Designing a minibinder against an Actinomycetes ricin B lectin domain-containing protein

Target sequence: MRSRIIAVVAAAAAATATLAQPAHAAPVVDGVYRFAALQDGKCLVWTKSHASIGSVGLGDCTENASTSANWQVHKRPDGTMEVSTPGSNPRTCLGVNSDHKVRVNDSCFDKYAQWTVSFGSAGPGSVVWADIEHTPADGSDSWGKVVDIPEVTGRVEVRRVPIEPHYWELQQVSQ

Starting binder sequence: MSNQFEYDENKEINNEPELKNVMAQYMKAVRIGKIDPDTAKKKMDKIFKKFAKKHPESKDFVKQLEKEFDKYLKYQKRKR

Predicted complex (target, then binder):
Amino acid sequence: MRSRIIAVVAAAAAATATLAQPAHAAPVVDGVYRFAALQDGKCLVWTKSHASIGSVGLGDCTENASTSANWQVHKRPDGTMEVSTPGSNPRTCLGVNSDHKVRVNDSCFDKYAQWTVSFGSAGPGSVVWADIEHTPADGSDSWGKVVDIPEVTGRVEVRRVPIEPHYWELQQVSQ
Amino acid sequence: MSNQFEYDENKEINNEPELKNVMAQYMKAVRIGKIDPDTAKKKMDKIFKKFAKKHPESKDFVKQLEKEFDKYLKYQKRKR
């Protein structure tokens, strides 16, 4: 299998056309995405029952009656991103607690639910990999990046400066 | 050992996000058996060296990625 060699190249046009270069490495735009862990290809999932408030895990990269791998990403005016559960009632957001476990919470606006989802791309048709980083808008310390812990299947935490796999394949479901 | 994964090692990588994405592609290729870990290390080290030479301001970033890649390869070898 060949790597697709993508001309991730700044277009040479008027000065404003040079800005098309960010499109090859463009930040995540708002949309619905799935995040497949590099370690085993399982997706970050949330459980649809209300008993799962505060529970996020790894599972099949799909949506069914009990779980969903679909996450709504929305960039806020403060520059941080909200990662929420599309179609849930109530709406919940990816968050982190003081124990560094990743959960869903019904509080979408506090600093524990503020993220930066960032990625680079090798160009069209390439797999896009993302970091999901806790980034409090108030300048308090980040608790780090979402990792899949290799020795404990299904456990998802944040860790500062991780060496553990923290790359998530970004699979766009919708705009 | 199958080496079915190919990446043009001479392709220009212009920034840190692109380098990180290329590394992630090699990681996936190792995980799914498209390239063996030793071959992947050889190829990715060449890419790291070329990028660090062209972008000396990114020396610490490249060093961090090298650590991540080496740890990942060790993990994948243990799973075999």

All structures and binding outcomes here are computed rather than measured.

1. Changing the binder's glutamate 6 to aspartate and arginine 31 to leucine is predicted to be negative for binding against the reference, initially the starting design. Glu6 has no stable contact, but Arg31, in helix 1, hydrogen-bonds to the backbone of target Leu38 and touches Gln39 and Asp40. The mutant cannot be placed reliably, perhaps because leucine's side chain cannot form that bond.

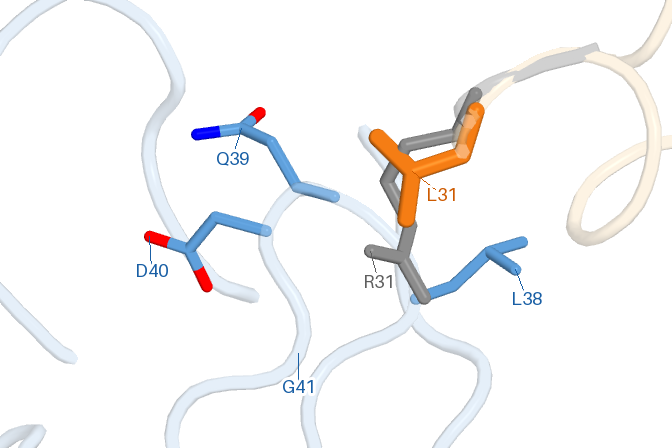
Arginine 31 to leucine overlaid on the earlier pose near target Leu38, Gln39 and Asp40, with the old side chain gray, the new orange and target residues blue. Throughout, dashed lines are the polar contacts of just the one model drawn; the text follows the consensus of the predictions, so the two can differ.

2. With aspartate 8 to asparagine and glutamine 64 to leucine, mutant and reference are expected to bind alike. Loop position 8 holds no lasting contact either way, and position 64, in helix 3, gives up only a glancing touch with target Pro162 and Ile163.

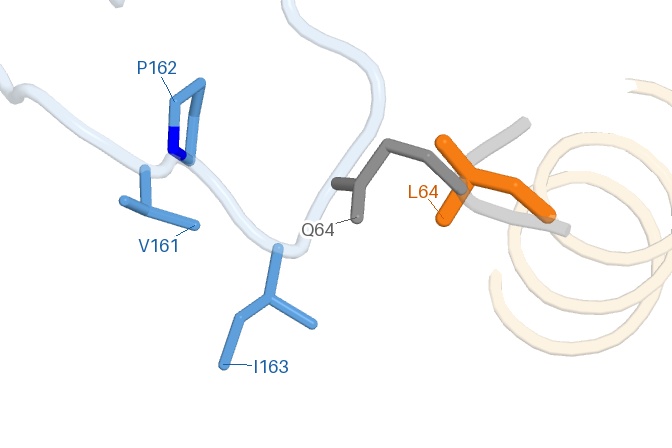
Glutamine 64 to leucine near target Pro162 and Ile163.

3. The mutant with glutamate 68 to aspartate, glutamine 76 to glutamate and lysine 79 to arginine is predicted to bind less avidly than the reference. Of these helix 3 residues, only Glu68 has a firm contact, a hydrogen bond to target Tyr167. Aspartate may be too short to reach, although the mutant's pose is uncertain.

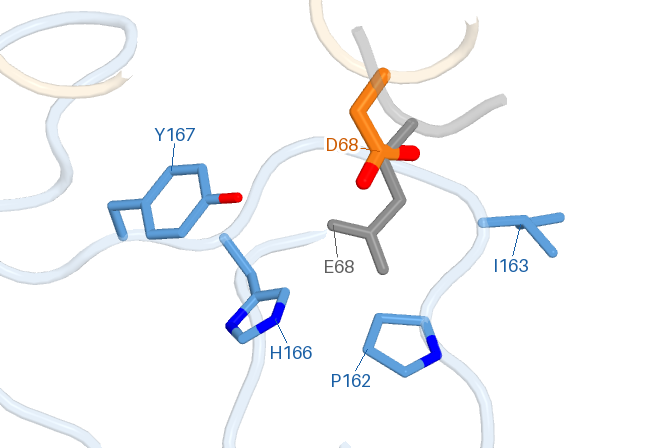
Glutamate 68 to aspartate near target His166 and Tyr167.

4. Arginine 31 to isoleucine with tyrosine 72 to leucine shows poorer predicted binding. Both original side chains hydrogen-bond to the backbone of target Leu38, and Tyr72 also rests against Pro165. Neither replacement has a polar group to offer, which may explain why no dependable pose emerges.

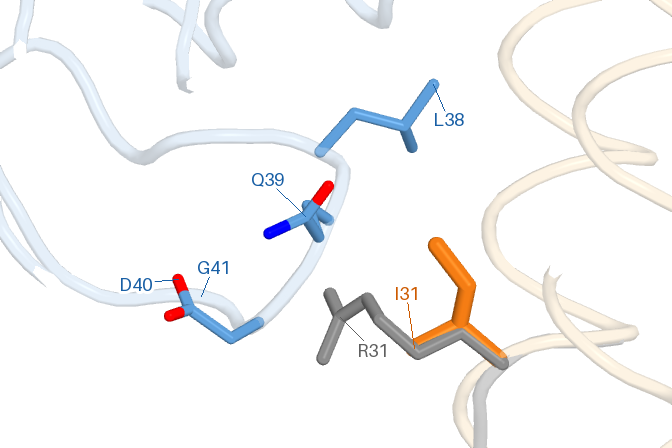
Arginine 31 to isoleucine overlaid on the earlier pose near target Leu38, Gln39 and Asp40.

5. With phenylalanine 5 to alanine, lysine 20 to tyrosine and arginine 31 to asparagine, the mutant is computed to bind less strongly than the reference. Phe5 has no regular partner. Lys20, in helix 1, forms a salt bridge with target Asp131 and touches Tyr167, though it lies near the like-charged Lys145. Removing the charges at 20 and 31 could be costly, but the mutant's placement is unresolved.

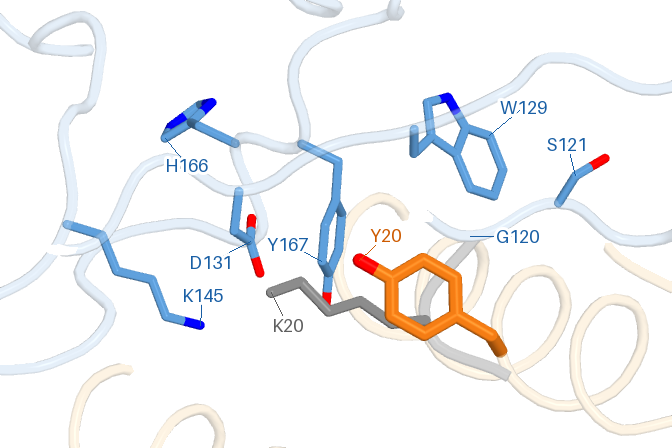
Lysine 20 to tyrosine near target Asp131, Lys145 and Tyr167.

6. The binder bearing glutamate 6 to arginine and lysine 71 to arginine is predicted to stick as well as the reference. Position 6 remains unengaged. Arg71, in helix 3, still leans on target Ile163 and adds a hydrogen bond to its backbone, while binder Lys20 gains one to target His166. Extra hydrogen bonds need not improve a design.

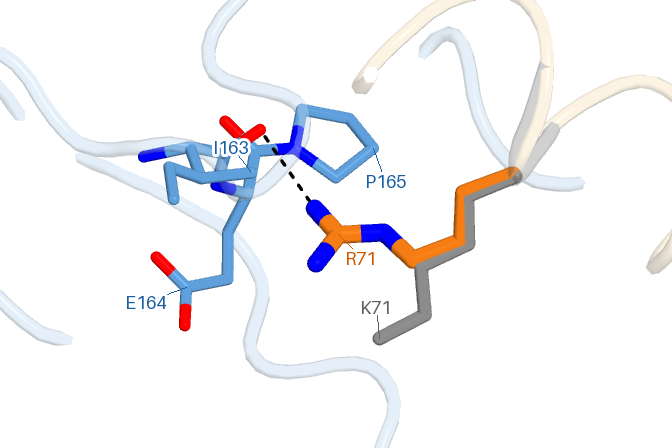
Lysine 71 to arginine near target Ile163, with the old binder overlaid on the new pose.

7. Glutamate 9 to aspartate, alanine 24 to isoleucine and lysine 71 to valine compute as strongly positive for binding, and this mutant becomes the reference. In helix 1, Ala24 touches only target Trp129, whereas Ile24 also reaches Val127 and Tyr167. Val71 keeps the contact with target Ile163, and position 9 has no stable partner. The binder shifts, bringing Asn21 against target Ala122, Arg31 into a salt bridge with Glu169, and Gln64 into a hydrogen bond with the Pro162 backbone. Better filling of a hydrophobic patch is a plausible cause, though no substitution is tested alone.

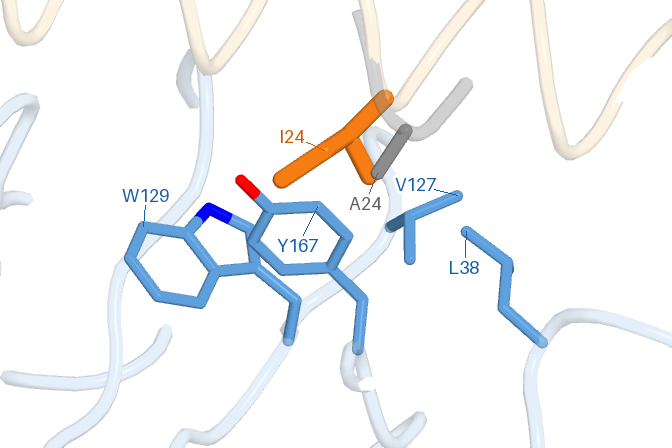
Alanine 24 to isoleucine near target Val127, Trp129 and Tyr167.

8. With lysine 20 to methionine, lysine 28 to tyrosine and arginine 31 to histidine, predicted binding is far weaker than the reference's. Lys20 now lies against target Trp129 and Tyr167, while Lys28 and Arg31 both form salt bridges with target Glu169. The mutant has no trustworthy pose, possibly because Glu169 loses both positive partners.

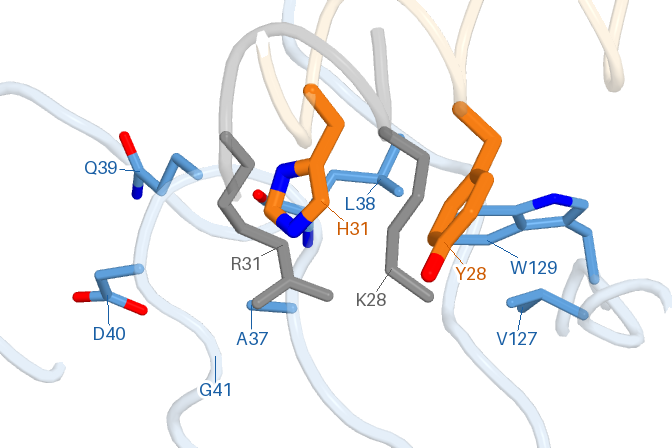
Arginine 31 to histidine and lysine 28 to tyrosine near target Leu38, Asp40 and Val127.

9. The glutamate 18 to tryptophan and asparagine 21 to lysine mutant is expected to bind less avidly than the reference. Position 18 makes no persistent contact in either form. Asn21, in helix 1, hydrogen-bonds to target Trp129 and the Ser121 backbone, whereas Lys21 merely grazes Gly123. The binder moves and loses both salt bridges to target Glu169, suggesting that lysine is too long here.

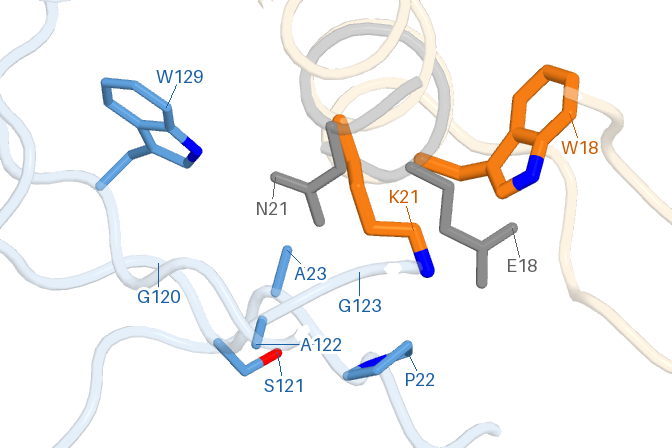
Asparagine 21 to lysine and glutamate 18 to tryptophan near target Ser121, Gly123 and Trp129.

10. Glutamate 68 to leucine with tyrosine 72 to methionine shows much poorer computed binding. Leu68 still touches target Tyr167, and Met72 still touches Leu38 and Gln39, but the hydrogen bonds to Tyr167 and the Leu38 backbone disappear. The pose changes, bringing binder Pro17 against target Trp129 and breaking Asn21's bond to that residue. Nonpolar contact apparently cannot replace these polar anchors.

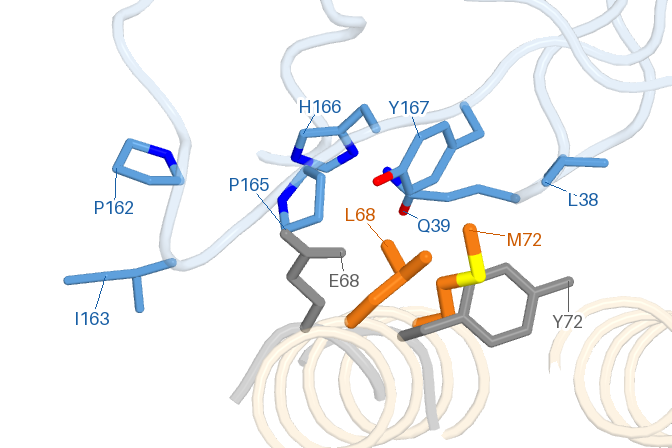
Glutamate 68 to leucine and tyrosine 72 to methionine near target Leu38, Gln39 and Tyr167.

11. It seems from the prediction that asparagine 15 to leucine, glutamate 18 to tyrosine and glutamate 68 to phenylalanine weaken binding greatly. Only Glu68 consistently engages the target, at Ile163, His166 and Tyr167. Phenylalanine cannot keep its hydrogen bond and is the natural suspect, though the mutant's position is undetermined.

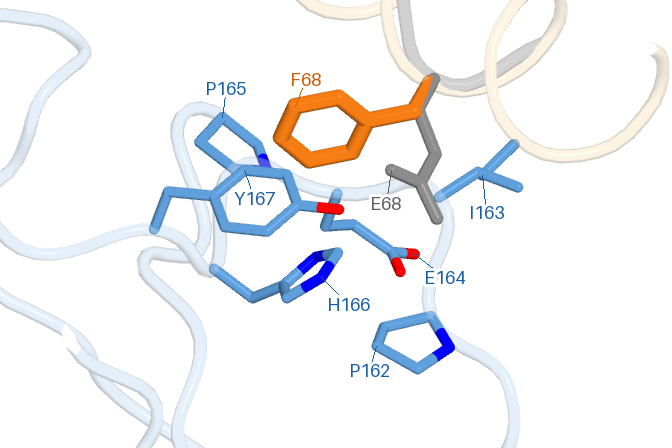
Glutamate 68 to phenylalanine overlaid on the earlier pose near target Ile163, His166 and Tyr167.

12. The binder bearing arginine 31 to tyrosine and leucine 65 to glutamate is expected to stick worse than the reference. Tyr31 retains contact with target Gln39 but loses Asp40, the Leu38 backbone bond and the Glu169 salt bridge. Position 65 only brushes target Tyr167 either way, so losing arginine is the likelier cause.

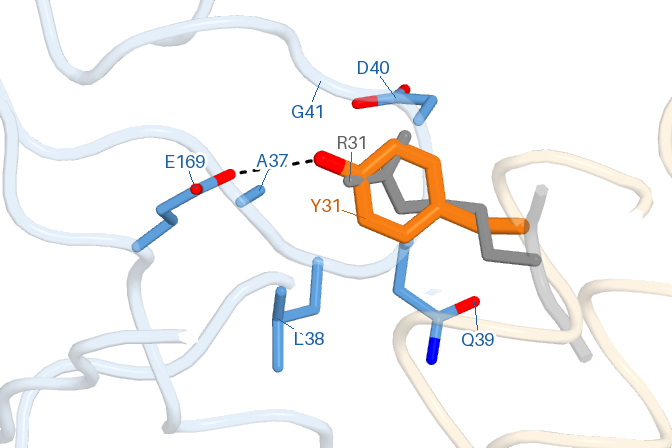
Arginine 31 to tyrosine near target Leu38, Gln39, Asp40 and Glu169.

13. Proline 17 to alanine, glutamine 25 to tryptophan and tyrosine 75 to phenylalanine compute as flat for binding. Ala17 keeps contact with target His24 and adds Ala23. Trp25 gives up a hydrogen bond to the target's Val127 backbone and lies against Ala122 and Gly123. Phe75 keeps target Gln39 and Pro165 but loses Pro150. These changes may be minor, or may cancel.

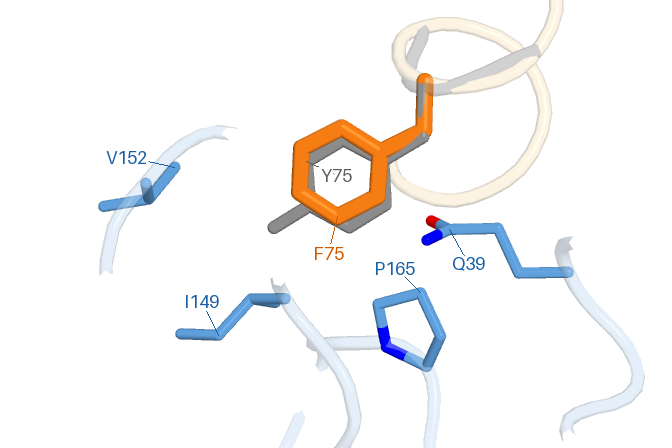
Tyrosine 75 to phenylalanine near target Gln39 and Pro165, with the old binder overlaid on the new pose.

14. With lysine 20 to phenylalanine, glutamine 64 to phenylalanine and valine 71 to glutamate, the mutant is predicted to bind much more weakly. It replaces the lysine lying against target Trp129 and Tyr167, removes Gln64's ability to bond to the Pro162 backbone, and puts an acid where valine meets Ile163. Without a credible pose, these possible costs cannot be weighed.

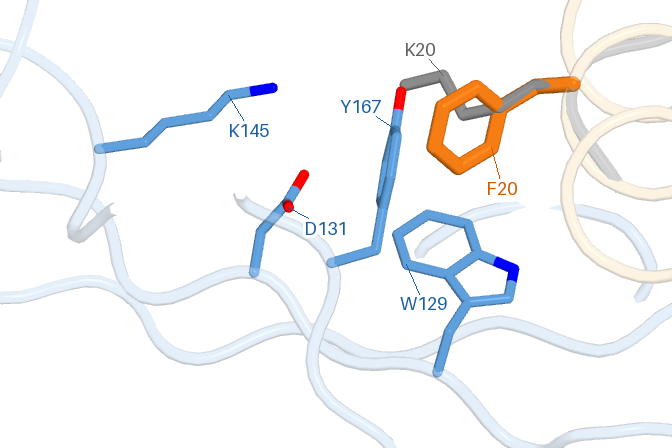
Lysine 20 to phenylalanine overlaid on the earlier pose near target Trp129, Lys145 and Tyr167.

15. The lysine 20 to arginine and asparagine 21 to serine mutant is expected to bind about as well as the reference. Arg20 preserves the contacts with target Trp129 and Tyr167 and adds a hydrogen bond to the latter. Ser21 loses the bond to target Ser121's backbone but keeps that to Trp129. Similar chemistry appears tolerated at both positions.

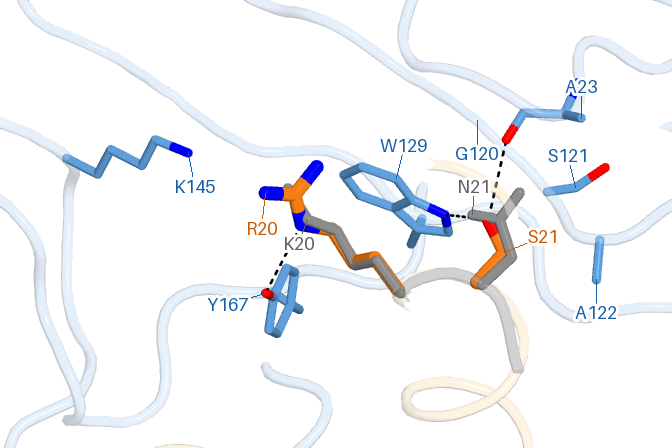
Asparagine 21 to serine and lysine 20 to arginine near target Ser121, Trp129 and Tyr167.

16. Glutamine 25 to glutamate with arginine 78 to lysine shows better predicted binding, and both substitutions join the reference. Glu25, in helix 1, keeps the contacts with target Ser126 and Val127, including the backbone hydrogen bond, but leaves Ala122. Position 78 has no stable partner before or after. The contacts do not explain the gain.

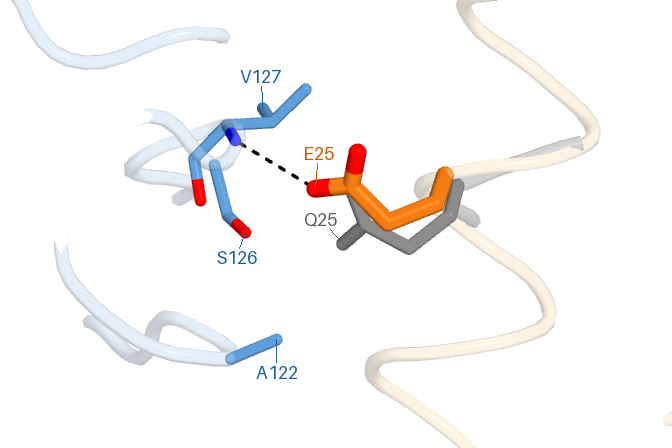
Glutamine 25 to glutamate near target Ala122, Ser126 and Val127.

17. The mutant with methionine 27 to isoleucine and glutamate 68 to glycine is computed to bind far less strongly. Ile27 keeps target Leu38 but no longer reaches Tyr167, and Gly68 loses both His166 and Tyr167. The binder shifts, and Asn21 leaves target Ser121. Releasing Tyr167 from two sides probably hurts, and glycine may also loosen helix 3.

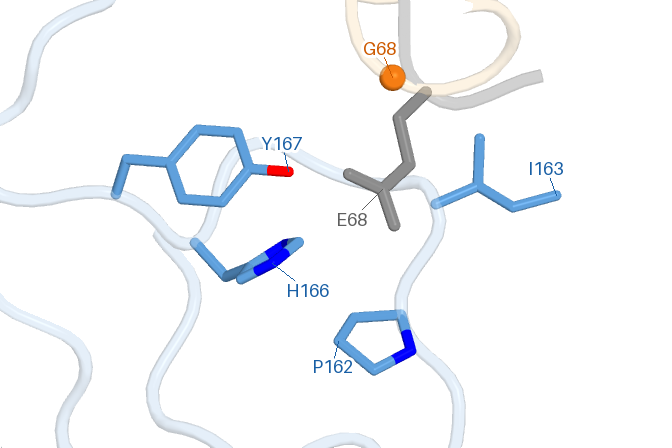
Glutamate 68 to glycine near target His166 and Tyr167.

18. The binder bearing isoleucine 24 to valine and glutamate 68 to arginine is predicted to stick worse than the reference. The smaller Val24 loses target Val127, and binder Glu25 stops packing against that residue too. Arg68 still hydrogen-bonds to target Tyr167 and adds a bond to the Pro162 backbone, while Gln64 loses its own. Looser packing or the reversed charge could be responsible.

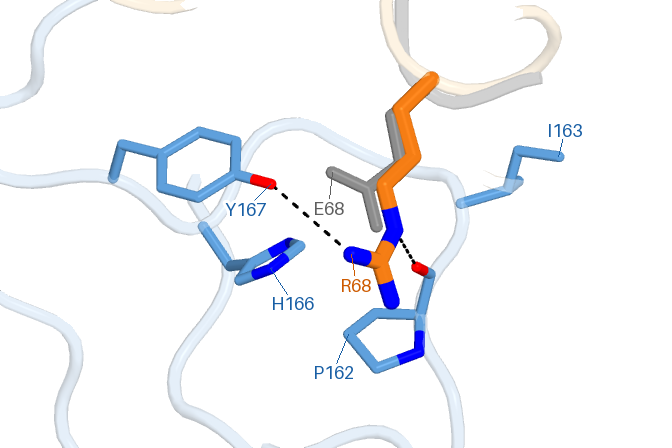
Glutamate 68 to arginine near target Pro162, His166 and Tyr167.

The best design is mutant 16, predicted to bind far better than the start, with a confidently modelled interface. It carries Asp9, Ile24 and Val71 from mutant 7, plus Glu25 and Lys78.

Final binder sequence: MSNQFEYDDNKEINNEPELKNVMIEYMKAVRIGKIDPDTAKKKMDKIFKKFAKKHPESKDFVKQLEKEFDVYLKYQKKKR

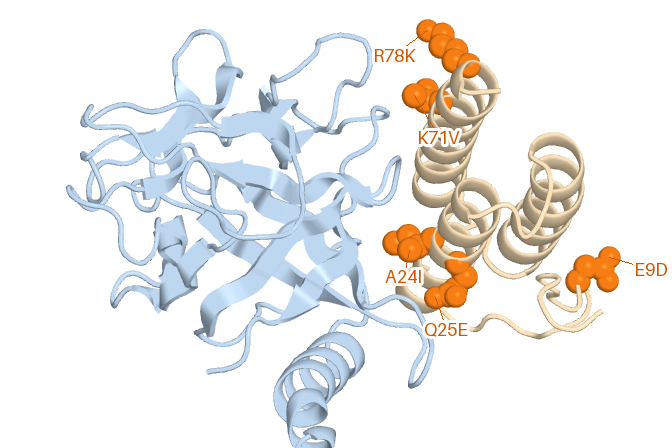
The final complex, with the target pale blue, the binder pale orange and side chains that differ from the start as orange spheres.

Since substitutions always come in groups, preferences at single positions remain inferences. On helix 1, the predictions favor a hydrophobic core of Ile24, Met23 and Met27 against the target patch formed by Leu38, Val127, Trp129 and Tyr167. Around it they favor lysine or arginine at 20, a small polar residue at 21 that bonds to target Trp129, glutamate at 25 beside the Val127 backbone, and Lys28 and Arg31 paired with target Glu169.

On helix 3, they favor Glu68 bonded to target Tyr167, Tyr72 and Gln64 bonded to the target backbone at Leu38 and Pro162, valine at 71 against Ile163, and an aromatic ring at 75 near Gln39 and Pro165. Above all, they argue against replacing Arg31, Glu68 or Tyr72: every mutant that does so is predicted to bind worse, even one that keeps the hydrogen bond from position 68 to target Tyr167.